# Reshaping a minibinder against a bacterial antitoxin

The target was a ribbon-helix-helix domain protein from Lachnospiraceae, the antitoxin component of a toxin-antitoxin system. Its binding site consisted of a helical surface flanked by loops, with several arginines and lysines among nonpolar patches.

The target sequence, possibly one domain of the protein: MERIQLYPPENLKNVIQKDAEVKGLSISQLTVDILMQHYGLAVPTENKKALPEIIDEVIEEVKVFIKENPAGTTFDLLTASETFKNIHMVSDGKPSTNRATVGKVFVSKLGKNEFKNVAIVRTQSGAAKKSVNRATLYEIL

The starting 63-residue minibinder: DEEEEEEEILKLLMSQFGSEEEAKAFLKYMKEQAGDELFEFMTLGELIVEIKWFIKQWRKAQQ

Modelled complex:
């Protein structure tokens, strides 16, 4: 990564600083993003969703699955949500924790609101039961 | 059960290590690095990716 030094006038500095704070970016990251877009170098990011967006999509897909299936149905997130199934398991050449994190978030919603009638399937010892793909099994009550 | 799952994971790891003791040490190392809470939520595909990654880190640390 190369370094470029800039000496912006005060009015530009103030605007960029405010905009960076709102977006949760460093001034350097925001500046690079703006210049990349200006010179037509920006790559579309529609295939690279933020984790909260992925979570929302998975939650909505599971809500639909629950409505379409009767009480007593067992499922895992791989079968109930295409978005969950397609979460990338590698990011920047390293293991990604995104799919596991979505699974953890989903469990935190059980017994509440739209998931009040969904529970983890448990073994006799009380451990969470797993599918053949090591995904947690849930049941519609 | 959790014990049955851990035995199957250990059996899988035996092909990568020369002993059950080494495989158990690696599994403990990997759980400590990944965090126990997230490890519980990893699907099989994720677990395989994690195992391959941490075997590389483990072998580098042995050199």

Nothing was measured in a lab: all structures and outcomes came from computational prediction.

The binder's third helix lay against the target's A100 to V107, a stretch around the following loop hydrogen-bonded to the target's K130, N133 and R134, and its fourth helix reached the target's M89 to P95. A script chose the substitutions, and each design was built on and compared with the template, the best design so far.

## 1. M42→F and E46→T

Modeling suggested that, upon M42→F and E46→T, the binder lost much of its affinity. M42, in the binder's loop, had made a backbone hydrogen bond to the target's R134, while E46, in helix 4, had touched the target's M89 and R99 and hydrogen-bonded to the A100 backbone. Threonine is shorter and uncharged, which may have hurt beside an arginine, but no reliable complex was predicted to show this.

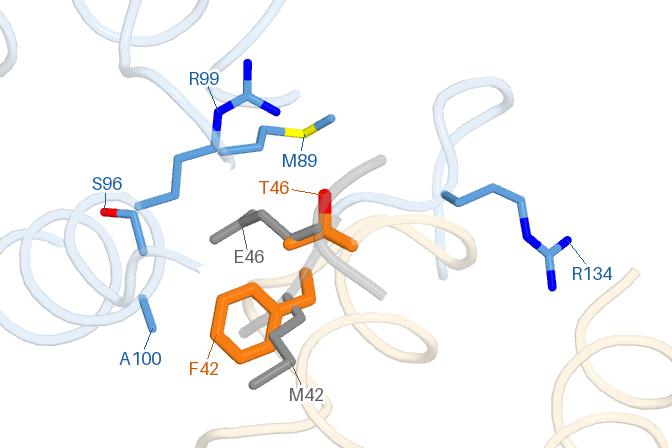
E46→T and M42→F, with old side chains in gray, new ones in orange, and the target's M89, R99, A100 and R134 in blue. Dashes in these pictures mark polar contacts in a single prediction; only those that persist from model to model count as bonds in the text.

## 2. F39→L, E40→D, E46→Q and W53→Y

With F39→L, E40→D, E46→Q and W53→Y present, predicted binding appeared greatly diminished. The binder's F39 and E40 had made backbone hydrogen bonds to the target's R134 and K130, and W53 had rested on the target's K94 and P95. Glutamine preserved the length of E46 without its charge, one possible cause among four changes.

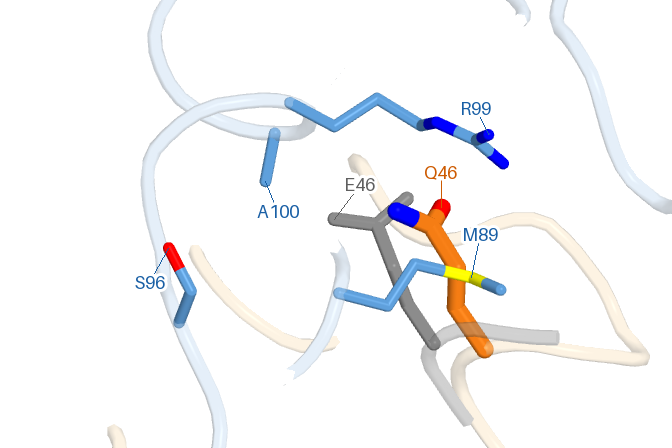
E46→Q, overlaid on the template's pose, near the target's M89, R99 and A100.

## 3. E46→Q and V49→S

What E46→Q and V49→S produced was far weaker predicted binding, with no dependable placement of the binder. The charge beside the target's R99 was again removed, and a polar serine replaced the valine that had met the target's V90 and P95. Either loss could have mattered.

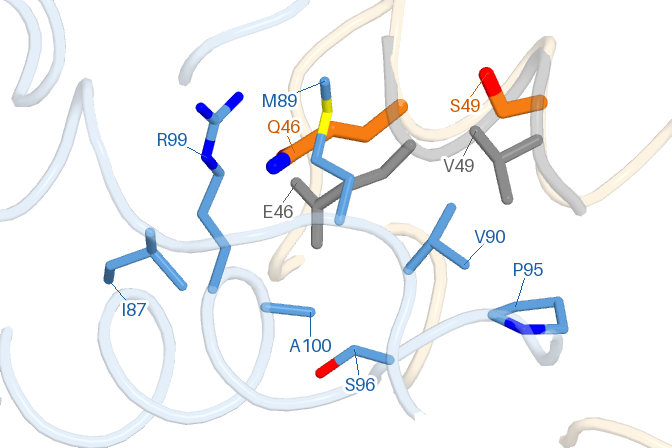
E46→Q and V49→S, overlaid on the template's pose, near the target's M89, V90, P95 and R99.

## 4. E40→Q and E46→D

Modeling suggested that, upon E40→Q and E46→D, the binder gained affinity. Q40 kept the backbone hydrogen bond to the target's K130. D46 gave up the glutamate's contacts with the target's M89 and A100 but formed a salt bridge with R99. Nearby, binder L38 picked up target K104, and binder T43 lost target A135.

The shorter acid plausibly placed its charge better against the arginine, although neither substitution was tested alone. This design became the template.

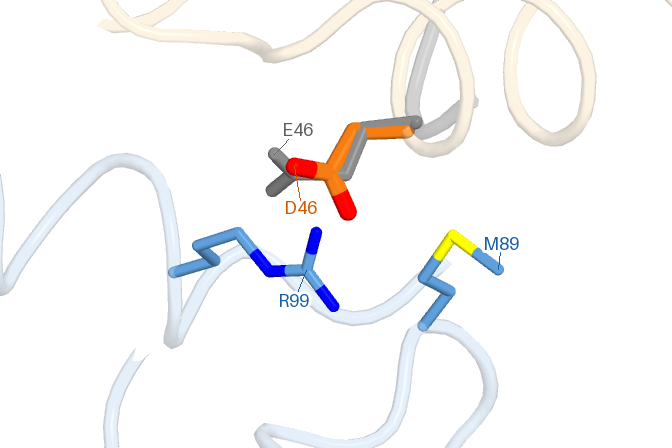
E46→D beside the target's M89 and R99, with the old binder overlaid on the new pose.

## 5. F39→Y, T43→Q, D46→F and L47→Y

In the presence of F39→Y, T43→Q, D46→F and L47→Y, modeled binding appeared sharply reduced. The binder's T43 had touched the target's L78 and hydrogen-bonded to R99, and its L47 had leaned on the target's R134. No convincing complex emerged. All four side chains grew and phenylalanine cannot form a salt bridge, so crowding and lost charge were both plausible causes.

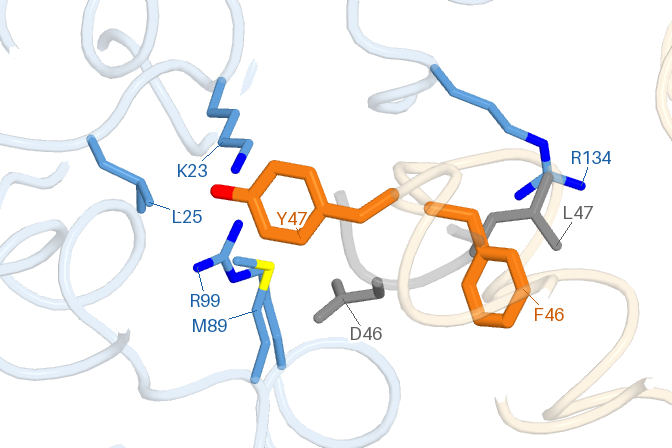
L47→Y and D46→F, overlaid on the template's pose, near the target's M89, R99 and R134.

## 6. G45→N and D46→A

What G45→N and D46→A produced in the model was much weaker binding, without a trustworthy pose. G45, early in helix 4, had only grazed the target's M89. Asparagine may have fitted poorly there, and alanine at 46 could not pair with the target's R99.

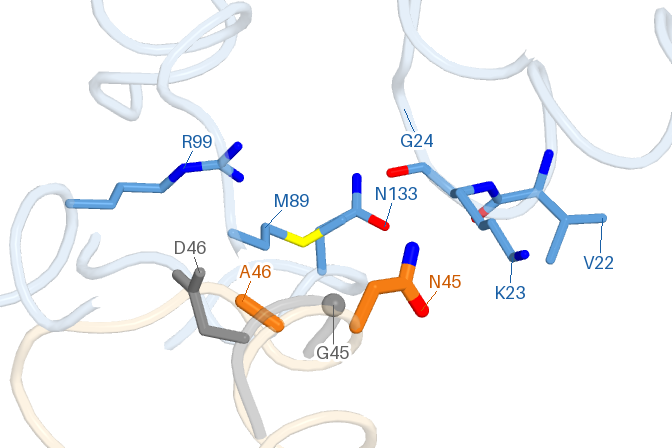
D46→A and G45→N, overlaid on the template's pose, near the target's M89, R99 and N133.

## 7. E5→W and F39→Q

Modeling suggested that E5→W and F39→Q cost the binder much of its affinity and left its position uncertain. Tryptophan removed the helix 1 acid that had formed a salt bridge with the target's R134. Glutamine could in principle keep F39's backbone bond to that arginine, but the lost ring may have supported the binder's own fold.

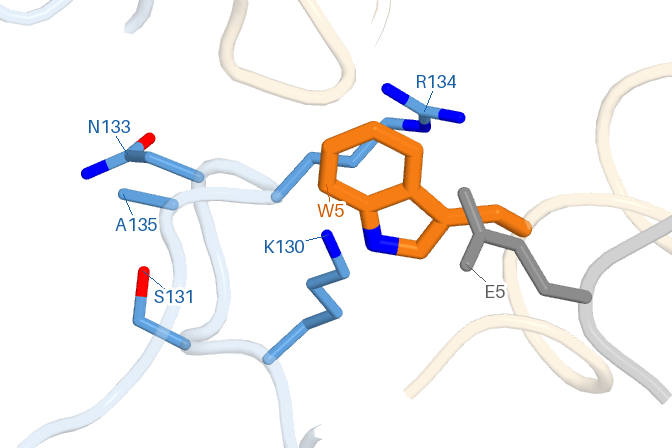
E5→W, overlaid on the template's pose, near the target's K130, N133 and R134.

## 8. E8→F and E50→A

With E8→F and E50→A, predicted binding appeared enhanced. Position 8, in helix 1, had no consistent target contact before or after, and A50 sat against the target's P95 as the glutamate had. The binder's D1 also gained a contact with the target's T123. A small nonpolar group may suit a proline ring better than an acid does, but the contacts did not clearly explain the gain. Both substitutions entered the template.

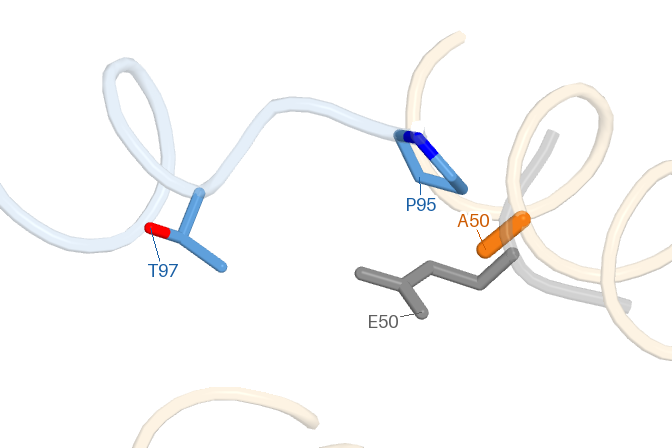
E50→A beside the target's P95 and T97.

## 9. D1→F and D46→T

What D1→F and D46→T yielded was far weaker computed binding, and no reliable complex. At the binder's N-terminus, D1 had touched the target's T123. Losing the salt bridge to the target's R99 seemed the likelier cause, since every design lacking an acid at 46 had fared badly, though always alongside other changes.

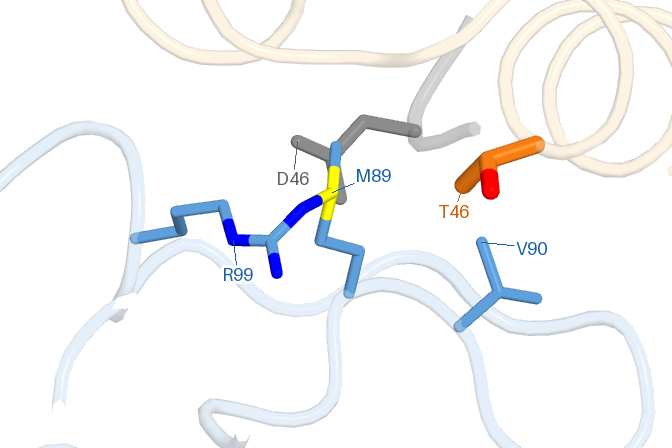
D46→T beside the target's M89, V90 and R99.

## 10. F41→E and M42→Y

Modeling suggested that, upon F41→E and M42→Y, affinity fell steeply, and the binder could not be placed with confidence. F41, in helix 3, had covered the target's A100, G103, K104 and V107. A carboxylate is costly to bury and probably suited this largely nonpolar patch poorly. Tyrosine at 42 may also have disturbed the loop bonded to the target's R134.

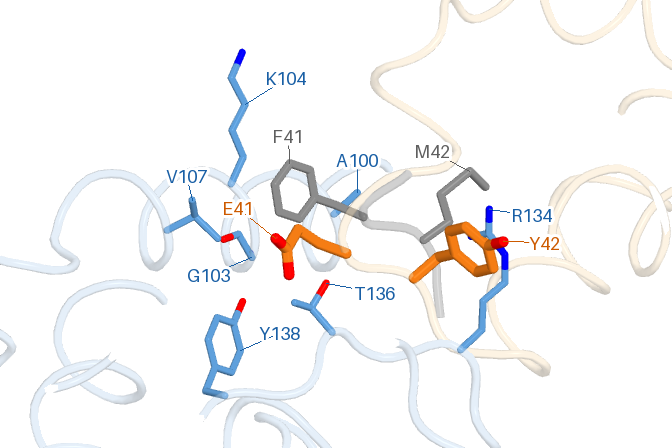
F41→E and M42→Y, overlaid on the template's pose, near the target's A100, G103, K104, V107 and R134.

## 11. E37→D and L38→G

In the presence of E37→D and L38→G, predicted binding appeared much diminished. E37 had formed a salt bridge with the target's K104, which the shorter D37 scarcely reached. Glycine lost L38's contacts with the target's T97 and A100, and may have loosened helix 3. Farther away, the binder's D1 and L44 stopped packing against the target's T123 and N133, respectively.

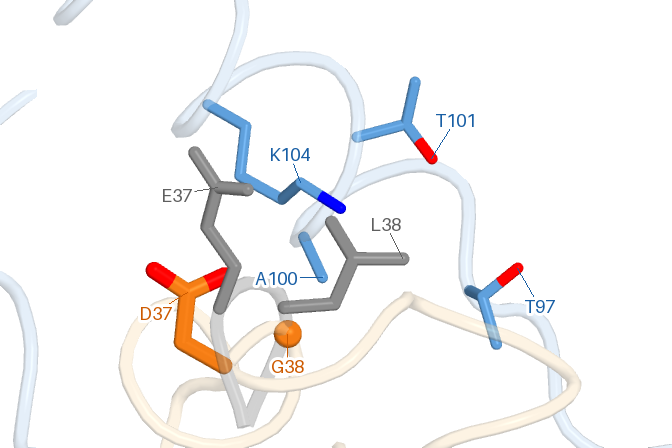
L38→G and E37→D beside the target's T97, A100, T101 and K104.

## 12. L44→E and A50→P

What L44→E and A50→P produced was much weaker modeled binding, with no credible pose. The binder's L44 had nestled against the target's N133 and shared a backbone-to-backbone hydrogen bond with it. Glutamate brought charge to that close contact, while proline, which lacks a backbone NH, may have distorted helix 4 opposite the target's P95.

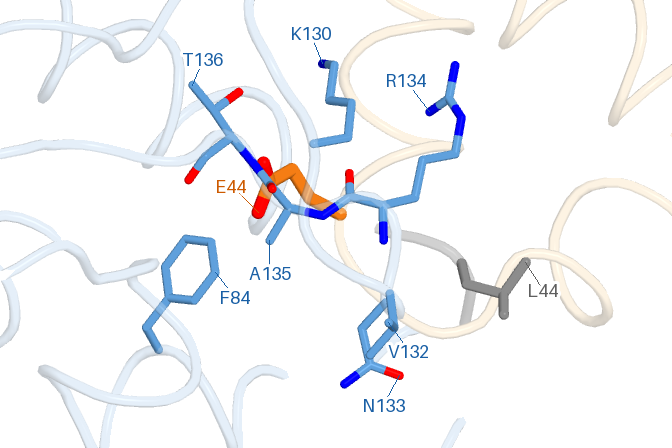
L44→E, overlaid on the template's pose, near the target's F84, V132, N133 and R134.

## 13. G45→Y and L47→E

Modeling suggested that, with G45→Y and L47→E, the binder lost a great deal of affinity. Tyrosine may have been too large for the space beside the target's M89. Glutamate offered a complementary charge to the target's R134 but sacrificed the leucine that had packed there. Without a dependable structure, the cause stayed uncertain.

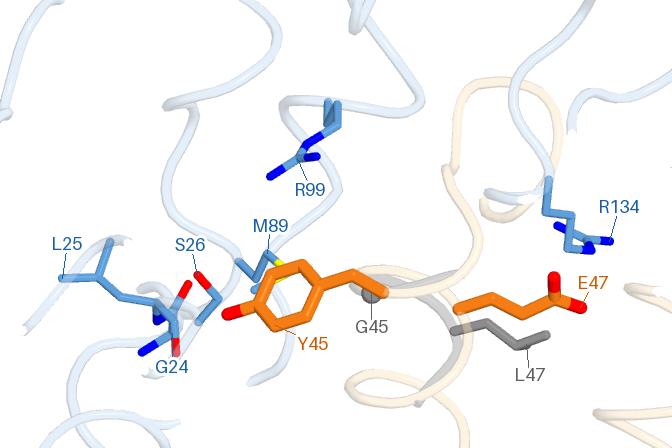
G45→Y and L47→E, overlaid on the template's pose, near the target's L25, M89, R99 and R134.

## 14. E5→D and A50→V

With E5→D and A50→V in place, computed binding appeared greatly reduced, and no clear binding arrangement remained. Aspartate may have been too short to maintain E5's salt bridge with the target's R134. Valine, facing the target's P95, is bulkier than alanine and less favorable in a helix, so either modest change could have been responsible.

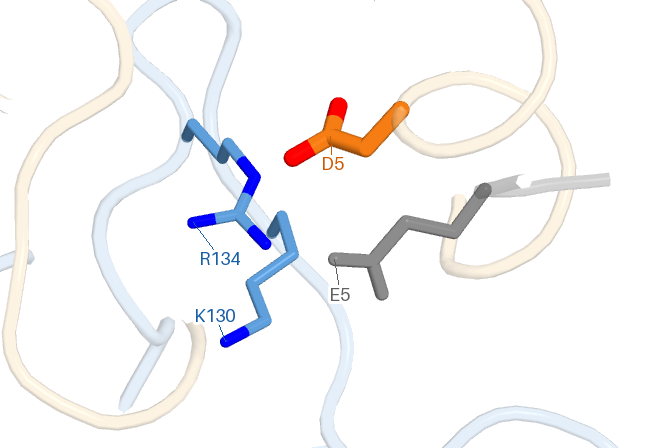
E5→D, overlaid on the template's pose, near the target's K130 and R134.

## 15. Q40→D, G45→A, W53→Y and A61→L

What Q40→D, G45→A, W53→Y and A61→L produced was tighter predicted binding. A45 settled against the target's M89, which glycine had only brushed. D40 kept the backbone bond to the target's K130, Y53 kept tryptophan's contacts with the target's K94 and P95, and position 61 still made no steady contact.

Alanine may have filled a small gap and steadied the helix, though its contribution was not isolated. All four joined the template. D40 and Y53 had also appeared in design 2, pointing suspicion there toward E46→Q or F39→L.

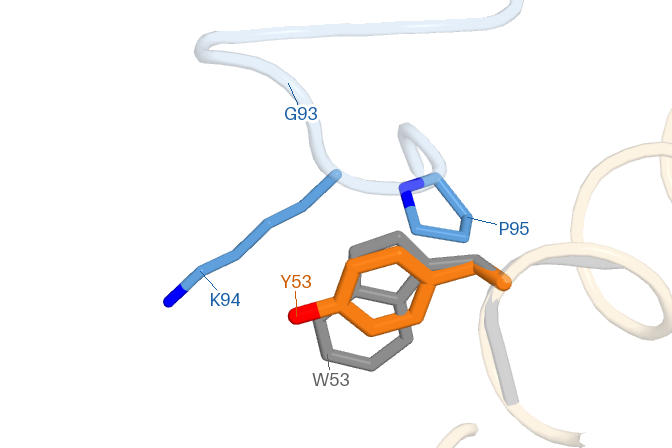
W53→Y beside the target's G93, K94 and P95.

## 16. A34→V and F54→Y

Modeling suggested that, upon A34→V and F54→Y, the binder gained affinity. V34, in helix 2, lightly touched the target's T97, where alanine had made no lasting contact. Y54 lay against the target's P95, which phenylalanine had only skimmed. Either small extension of the interface may have helped, and both were kept.

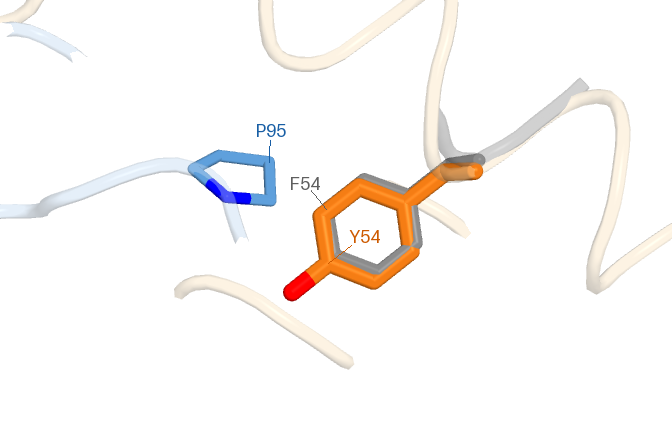
F54→Y beside the target's P95.

## What this target wants from a binder

Design 16 was the best overall, with a confidently modeled interface and far better predicted binding than the start. Relative to the starting binder, it carried E8→F, A34→V, E40→D, G45→A, E46→D, E50→A, W53→Y, F54→Y and A61→L.

Its sequence: DEEEEEEFILKLLMSQFGSEEEAKAFLKYMKEQVGDELFDFMTLADLIVAIKYYIKQWRKLQQ

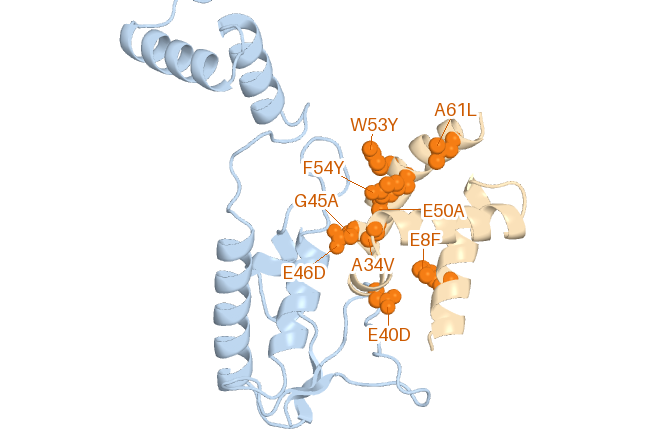
The final complex, with the target in pale blue, the binder in pale orange, and side chains that differ from the start as orange spheres.

The predictions favored acids of the right reach opposite the target's basic residues: glutamate at binder position 5 for R134, glutamate at 37 for K104, and aspartate at 46 for R99. They also favored nonpolar side chains at the binder's L38 and F41, against the target helix, and at L44 and L47, against the target's N133 and R134. Binder positions 39, 40, 42 and 44 supplied backbone hydrogen bonds, with 40 accepting glutamate, glutamine or aspartate. Along helix 4, the preferred arrangement was alanine at 45 and 50, valine at 49 and tyrosine at 53 and 54, together covering the target's M89, K94 and P95.

The predictions argued against removing the acid at 46, shortening those at 5 and 37, stripping or charging the nonpolar contacts, and putting large side chains at 45 or proline in helix 4. Because every design combined substitutions, each of these single-position preferences remains an inference.